Substitutions in a minibinder against a Desulfobacterales HEPN domain protein

The target is a HEPN domain-containing protein from Desulfobacterales, or possibly one domain of it: MPAKDKHLDIIDRNYKTLIHLSNPEPSDYTEWCIIIIYYMAFHYIQAYLDVNINEHPSSHAVLQNKIKNITQLKPLYGKYRQLEDDSRKARYEGQGFTIYSIRSDNLKNFQEIQNMIFTLLNIQDRQKYDLYKLFPLKRHS

The starting design is a 78-residue minibinder: MKSKKEKLEKRAKKGKEKVKKYFKNKKSYQAKRFKKYIKHFLSLGIESIAKGDLEQAEYKINVAEQLMEIFKEDEKLQ

Predicted starting complex, target first:
Amino acid sequence: MPAKDKHLDIIDRNYKTLIHLSNPEPSDYTEWCIIIIYYMAFHYIQAYLDVNINEHPSSHAVLQNKIKNITQLKPLYGKYRQLEDDSRKARYEGQGFTIYSIRSDNLKNFQEIQNMIFTLLNIQDRQKYDLYKLFPLKRHS
Amino acid sequence: MKSKKEKLEKRAKKGKEKVKKYFKNKKSYQAKRFKKYIKHFLSLGIESIAKGDLEQAEYKINVAEQLMEIFKEDEKLQ
């Protein structure tokens, strides 16, 4: 089984977990949602590295460096770092997050990474995940 | 018809055993948070089984299992 497909399968499992955490109300587990959103992005990057340079970085620092230095991934660096920083705050500092900030920051950064990786890998046999529907603003349906 | 209840009970029991084994002597803030929430979702799953709500039980157990997988992956990446 190609390592790319293994990463895409992991992303799908994380999406299903995110559905469970956000139902019925995402505000109860925002820190865990942030952590999962980051790992979905992490595995999209890993899928790219597997396909294009046959690499499987074993540390967050090595993966950050690859994003920074690979021309086609470089536009994602700031977006990936923001997701990673929030994930670390959620894991190590217990910082809370609002639905508004998740939608305006984390979902936006994730969507941009997902869109870019789908394009770069020409992914045609998987769906893109719409995370915005999991974090509704009740007053803005 | 296989018993979905029995399958979920087995998964929850195995999850509780994994928590005891994997978190033994782990003292980091991150390990304590993962342990706390994995146990929390397993307990909610068991409560749902007792209420006969197998759909909710499966949701809670799925979350616990995925949090365990994330913890294990994060340890490898350290």
């Amino acid at each position: 089984m190609p390592a790319k497909d293994k990463h895409l399968d992991i992303i799908d499992r994380n999406y299903k977990t995110l559905i469970h955490l956000s139902n019925p109300e995402p505000s109860d587990y925002t820190e865990w949602c942030i952590i999962i959103i980051y790992y979905m992005a992490f595995h999209y990057i890993q899928a790219y590295l597997d396909v294009n340079i046959n690499e499987h970085p074993s540390s967050h620092a090595v993966l950050q460096n690859k994003i920074k230095n690979i021309t086609q991934l470089k536009p994602l660096y700031g977006k990936y770092r923001q997701l990673e920083d929030d994930s670390r705050k959620a894991r190590y500092e217990g910082q809370g997050f609002t639905i508004y900030s998740i939608r305006s920051d984390n979902l936006k950064n994730f969507q941009e990474i997902q869109n870019m990786i789908f394009t770069l890998l020409n992914i045609q046999d998987r769906q893109k995940y719409d995370l915005y529907k999991l974090f509704p603003l009740k007053r803005h349906s | 018809m296989k018993s979905k209840k029995e399958k979920l009970e087995k998964r929850a029991k195995k999850g509780k055993e994994k928590v005891k084994k994997y978190f033994k002597n782990k003292k980091s803030y991150q390990a304590k948070r993962f342990k706390k929430y994995i146990k929390h979702f397993l307990s909610l799953g068991i409560e749902s089984i007792a209420k006969g709500d197998l759909e909710q039980a499966e949701y809670k157990i799925n979350v616990a299992e995925q949090l365990m997988e994330i913890f294990k992956e994060d340890e490898k990446l350290q």

The binder meets the site with two helices. Helix 2 lies against target Leu21, Tyr29, Trp32, Arg91 and Tyr92. Helix 3 runs from target Asn14, Thr17 and His20, past Tyr39 and Phe42, to the loop around Ser58.

All structures and changes in binding described here are computed predictions, and none has been checked by experiment. Each step is compared with the template, the best design up to that point. Substitutions always refer to the binder.

Step 1 combines p.Tyr29Arg and p.Phe41Met in helix 2. Binder Tyr29 rests on target Arg91 and Tyr92, and binder Phe41 on target Leu21 and Tyr29. The pair is predicted to be damaging. Neither new side chain keeps a steady contact and the binder shifts, perhaps because flexible chains replace two flat packing surfaces.

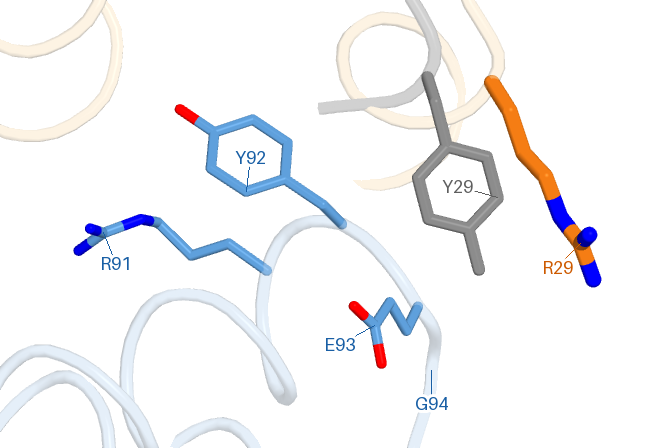
The p.Tyr29Arg substitution beside target Arg91 and Tyr92, with the old side chain gray, the new one orange and target residues blue. In every panel, a dashed line is a polar contact in that particular model; the text follows the consensus of the predictions, so the two can differ.

Step 2 replaces the same two rings with p.Tyr29His and p.Phe41Tyr. This is predicted to be severely damaging. No reliable binding pose emerges, so there are no contacts to explain the loss or to separate the substitutions.

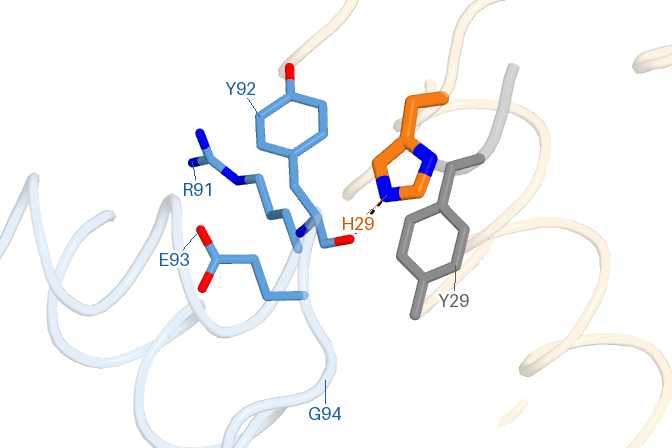
The p.Tyr29His substitution with target Arg91 and Tyr92.

Step 3 makes p.Tyr37Ile, at a helix 2 residue lying against target Tyr29 and Trp32. The change is predicted to be advantageous and enters the template. Isoleucine keeps both partners, while binder Arg33 gains contact with target Trp32 and binder Leu67 loses it. The smaller side chain may let helix 2 settle closer.

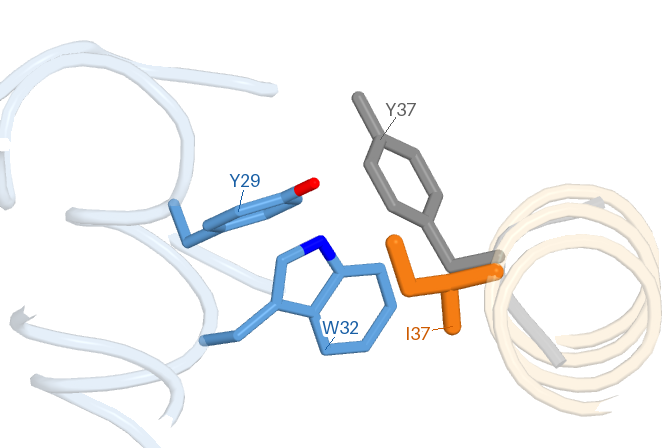
The p.Tyr37Ile substitution with target Tyr29 and Trp32.

Step 4 pairs p.Phe34Leu with p.Phe41Trp. Binder Phe34 touches target Trp32, and binder Phe41 touches target His20, Leu21 and Tyr29. The predicted effect is severely damaging, and the complex cannot be modelled with confidence. This second failure with a larger ring at binder position 41 suggests limited room, although neither substitution there is made alone.

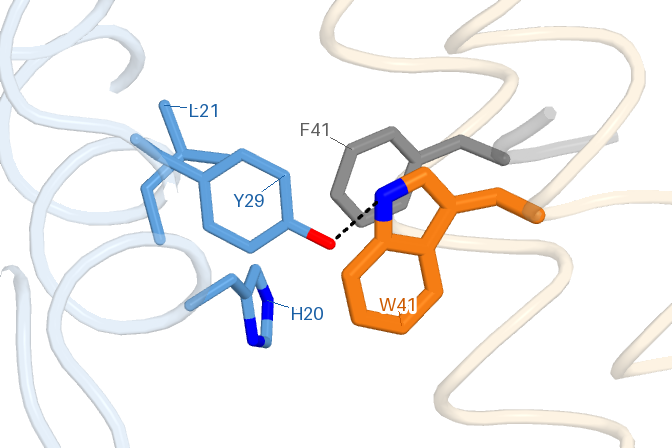
The p.Phe41Trp substitution with target His20, Leu21 and Tyr29.

Step 5 introduces p.Gln30Asp and p.Gln78Lys. Binder Gln30 contacts target Arg91 and hydrogen-bonds to target Tyr92, while the terminal Gln78 only grazes target His60. Together they are predicted to be advantageous, and both are kept. Binder Asp30 forms a salt bridge with target Arg91, binder Arg33 bonds to that arginine's backbone, and binder Lys78 makes a backbone hydrogen bond with target Ser58. Charge pairing is a plausible reason, but either substitution could contribute.

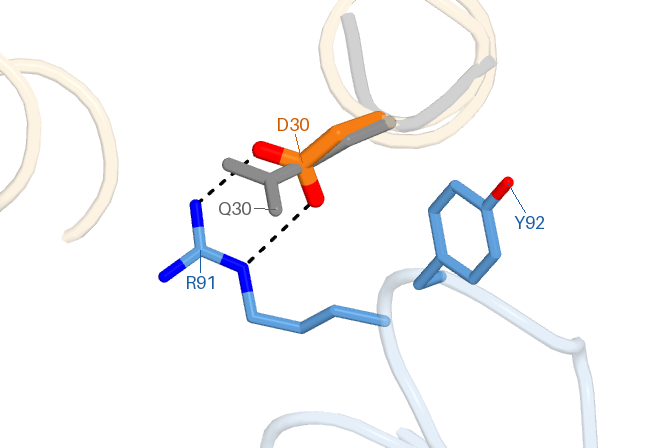
The p.Gln30Asp substitution with target Arg91 and Tyr92.

Step 6 alters helix 3 with p.Tyr59Glu and p.Leu77Met. Binder Tyr59 leans on target His20, and binder Leu77 sits among target Phe42, Ser58, Ser59 and His60. This combination is predicted to be advantageous and becomes the template. The glutamate hardly reaches target His20, whereas the methionine keeps all of leucine's partners and adds target Pro57. Its longer reach may fill this recess better, though its share of the gain is unknown.

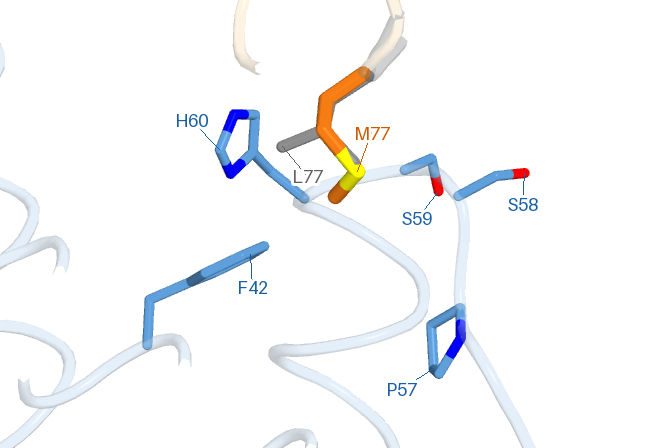
The p.Leu77Met substitution with target Phe42 and the stretch from Pro57 to His60.

Step 7 tries p.Ile37Leu and p.Asp74Asn. Binder Ile37 covers target Tyr29 and Trp32, while binder Asp74 hydrogen-bonds to target Tyr39, His60 and Tyr92 and pairs with the charge of Arg91. The result is predicted to be damaging. Leucine retains both contacts, but asparagine hydrogen-bonds only to target Tyr39 and Arg91. The missing salt bridge is the likelier cause.

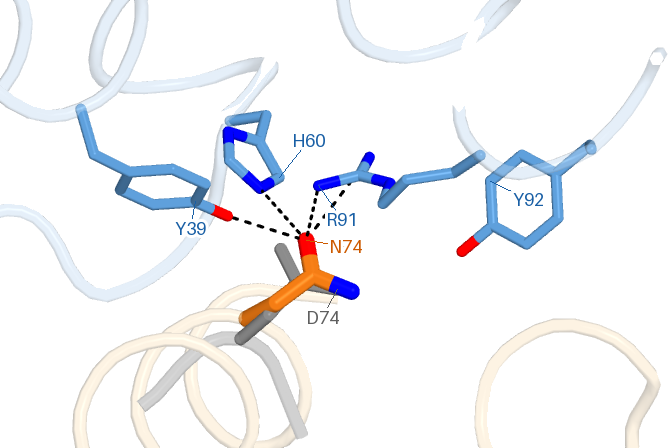
The p.Asp74Asn substitution with target Tyr39, His60, Arg91 and Tyr92.

Step 8 makes p.Arg33Leu alone. Binder Arg33 lies on target Trp32 and hydrogen-bonds to the backbone of target Ala90 and Arg91. Its replacement is predicted to be strongly damaging. Leucine still touches the tryptophan but cannot supply those bonds, which probably matter in this template. Binder Lys60 also loses its bond to target His20.

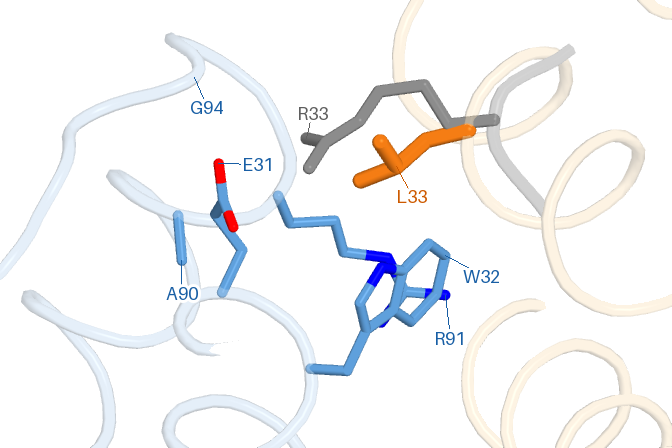
The p.Arg33Leu substitution with target Trp32, Ala90 and Arg91.

Step 9 is p.Phe71Leu, at a helix 3 residue that just brushes target Arg91. It is predicted to be damaging. Leucine contacts target Trp32 and Arg91, but binder Arg33 loses its hold on both, and binder Tyr29 leaves target Tyr92. The phenylalanine may help indirectly, by keeping the helices in position.

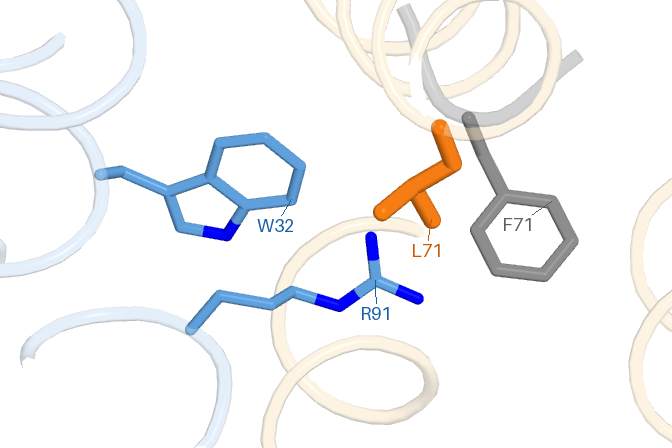
The p.Phe71Leu substitution with target Trp32 and Arg91.

Step 10 joins p.Asp30Ser with p.Arg33Tyr, replacing a salt bridge to target Arg91 and a residue that touches target Trp32 and bonds to the backbone of Ala90 and Arg91. A strongly damaging effect is predicted. The serine touches only target Tyr92, and the tyrosine lies against target Trp32 and Arg91. Packing apparently cannot make up for both sets of polar links.

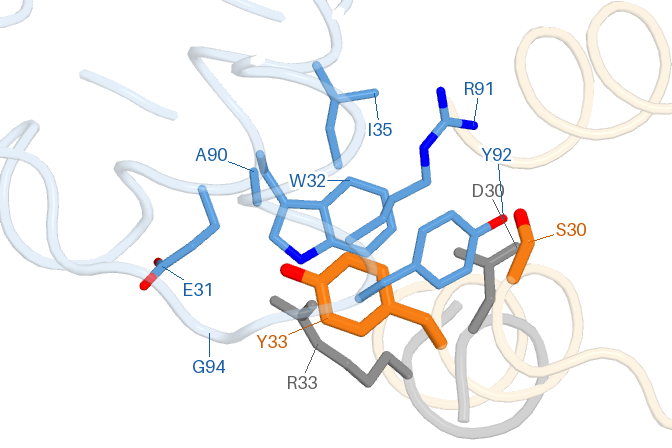
The p.Arg33Tyr and p.Asp30Ser substitutions with target Trp32, Ala90, Arg91 and Tyr92.

Step 11 brings in p.Tyr29Phe and p.Val63Leu. Binder Tyr29 touches target Tyr92, and binder Val63 fits against target Thr17 and His20. These are predicted to be strongly damaging. The phenylalanine extends its contacts to target Glu93 and Gly94, and the leucine trades target His20 for Leu21. Binder Lys60 and Gln66 lose hydrogen bonds to target His20 and Arg13 respectively, so the extra bulk may displace helix 3.

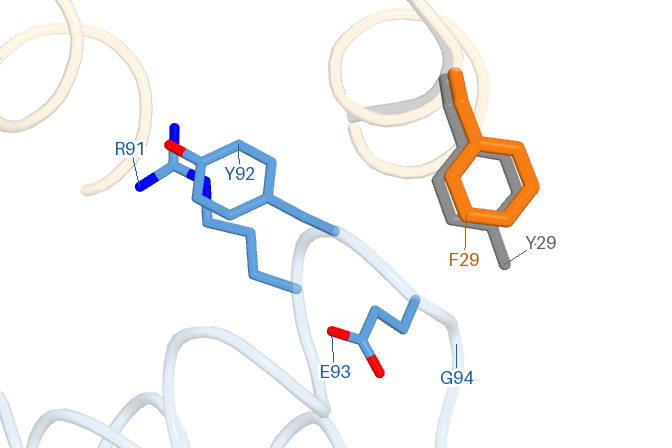
The p.Tyr29Phe substitution with target Arg91, Tyr92, Glu93 and Gly94.

Step 12 combines p.Glu59Arg and p.Gln66Ile. Binder Glu59 skims target His20, while binder Gln66 hydrogen-bonds to target Arg13 and Asn14 and touches Thr17. The prediction is that the pair is damaging. The arginine reaches target His20, and binder Glu69 gains a salt bridge to target Arg13. Isoleucine keeps glutamine's packing without its hydrogen bonds, probably a poor trade on this polar patch.

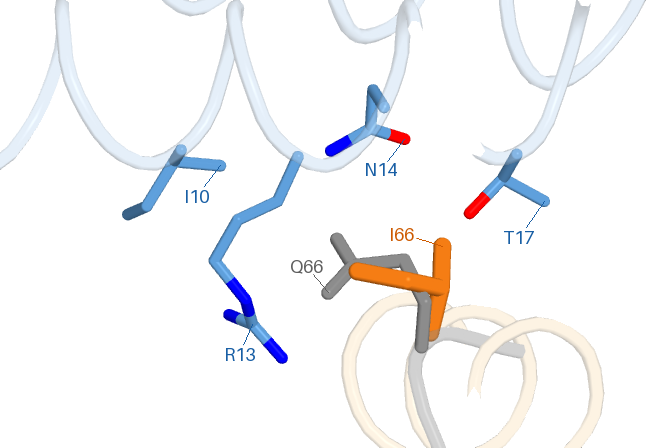
The p.Gln66Ile substitution with target Arg13, Asn14 and Thr17.

Step 13 couples p.Arg33Leu with p.Phe41His, affecting the arginine's links to target Trp32, Ala90 and Arg91 and the ring's contacts with target His20, Leu21 and Tyr29. This is predicted to be damaging. Leucine keeps only target Trp32, and histidine only target Tyr29. The contacts do not explain why the loss is smaller than with p.Arg33Leu alone.

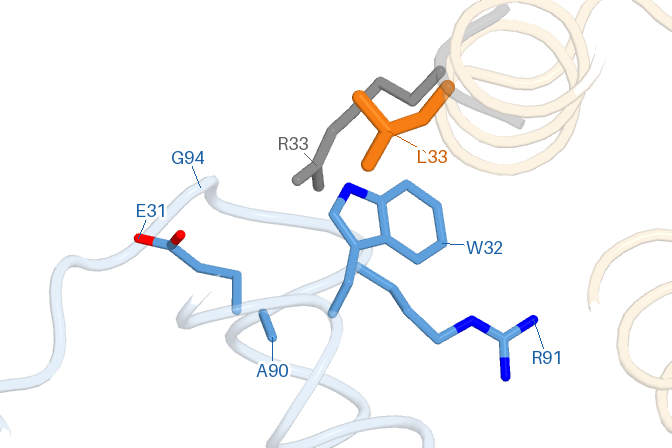
The p.Arg33Leu substitution with target Trp32, Ala90 and Arg91.

Step 14 applies p.Tyr29Glu and p.Phe71Met, where the old rings rest on target Tyr92 and graze target Arg91 respectively. The outcome is predicted to be damaging. Glutamate finds no lasting partner, and methionine touches target Trp32 as binder Arg33 loses that contact. The echo of step 9 suggests a similar rearrangement.

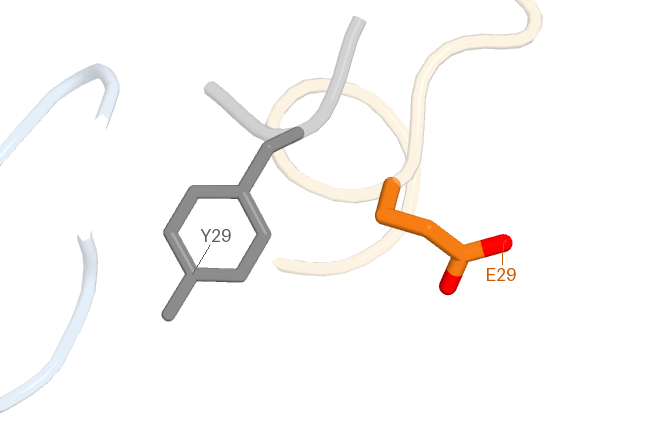
The p.Tyr29Glu substitution, with the old binder laid onto the new pose and no target residue near enough to draw.

Step 15 makes p.Val63Tyr, at the valine facing target Thr17 and His20. It is predicted to be severely damaging. No dependable pose is found, and the likely reason is that a large ring cannot fit between the helices of the two proteins.

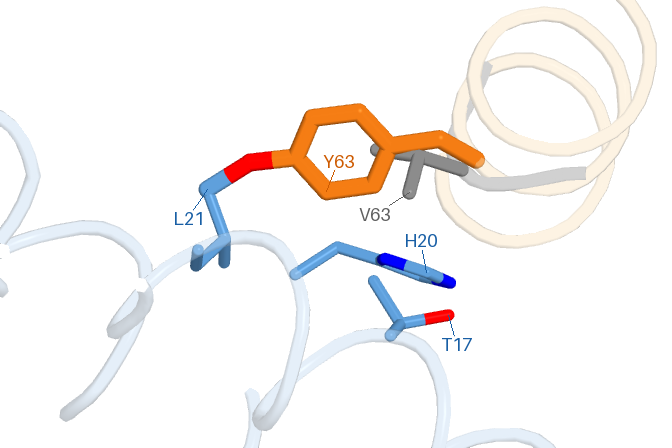
The p.Val63Tyr substitution with target Thr17, His20 and Leu21.

Step 16 pairs p.Tyr29His with p.His40Lys. Binder Tyr29 contacts target Tyr92, and binder His40 only skirts target Tyr29. The pair is predicted to be advantageous and is carried forward. Binder His29 stays on target Tyr92 and hydrogen-bonds to the backbone of target Arg91, while binder Lys40 bonds to target Tyr29. Either bond may help. The failure in step 2 now points more toward p.Phe41Tyr, although that template was different.

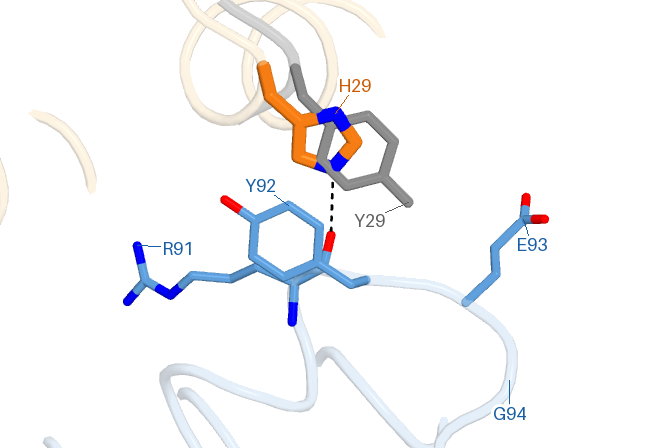
The p.Tyr29His substitution with target Arg91 and Tyr92.

Step 17 combines p.Arg33Leu and p.Met77Leu. Binder Arg33 now touches target Trp32 and Arg91 and bonds to the latter's backbone, while binder Met77 contacts target Phe42 and Pro57 through His60. The changes are predicted to be tolerated, with essentially no difference, so the template stays. Binder Leu33 keeps the packing but loses the bond, and binder Leu77 gives up target Pro57. Binder His29, which bonds to the same backbone, may make the arginine less necessary than in step 8.

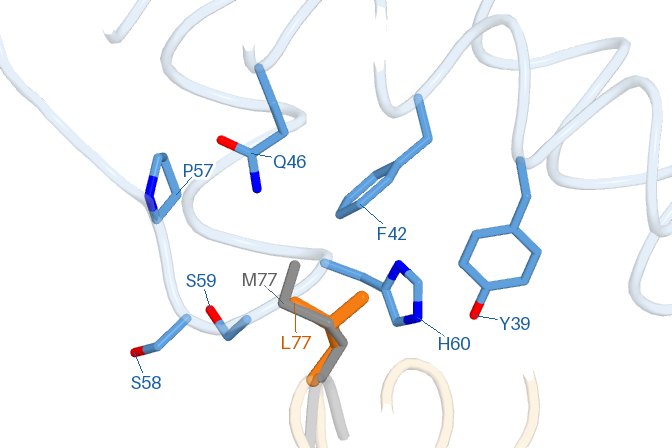
The p.Met77Leu substitution with target Phe42 and the stretch from Pro57 to His60.

The best design overall is the template from step 16, which has a confidently modelled interface and is predicted to bind far better than the starting design. It carries p.Tyr29His, p.Gln30Asp, p.Tyr37Ile, p.His40Lys, p.Tyr59Glu, p.Leu77Met and p.Gln78Lys.

Its sequence is: MKSKKEKLEKRAKKGKEKVKKYFKNKKSHDAKRFKKIIKKFLSLGIESIAKGDLEQAEEKINVAEQLMEIFKEDEKMK

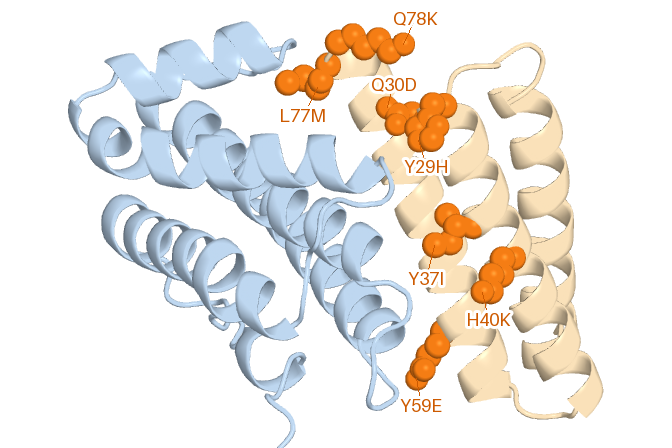
The final complex, with the target pale blue, the binder pale orange and side chains that differ from the start shown as orange spheres.

Around target Arg91, the predictions favor aspartates at binder positions 30 and 74 to pair with its charge, and a donor to its backbone from binder His29 or Arg33. Against target Leu21, Tyr29 and Trp32, they favor nonpolar packing from binder Phe34, Ile37 and Phe41, with binder Lys40 bonding to the tyrosine. Along helix 3, they favor a small valine at 63, glutamine at 66 for target Arg13 and Asn14, and polar residues at 59 and 60, both of which bond to target His20 in the final model. Methionine or leucine at binder position 77 suits the recess by target Phe42.

The predictions argue against enlarging binder position 63, replacing binder Phe41 or Phe71, placing arginine or glutamate at 29, and trading hydrogen bonds or salt bridges for packing alone. Several of these preferences rest only on paired substitutions and are correspondingly less certain.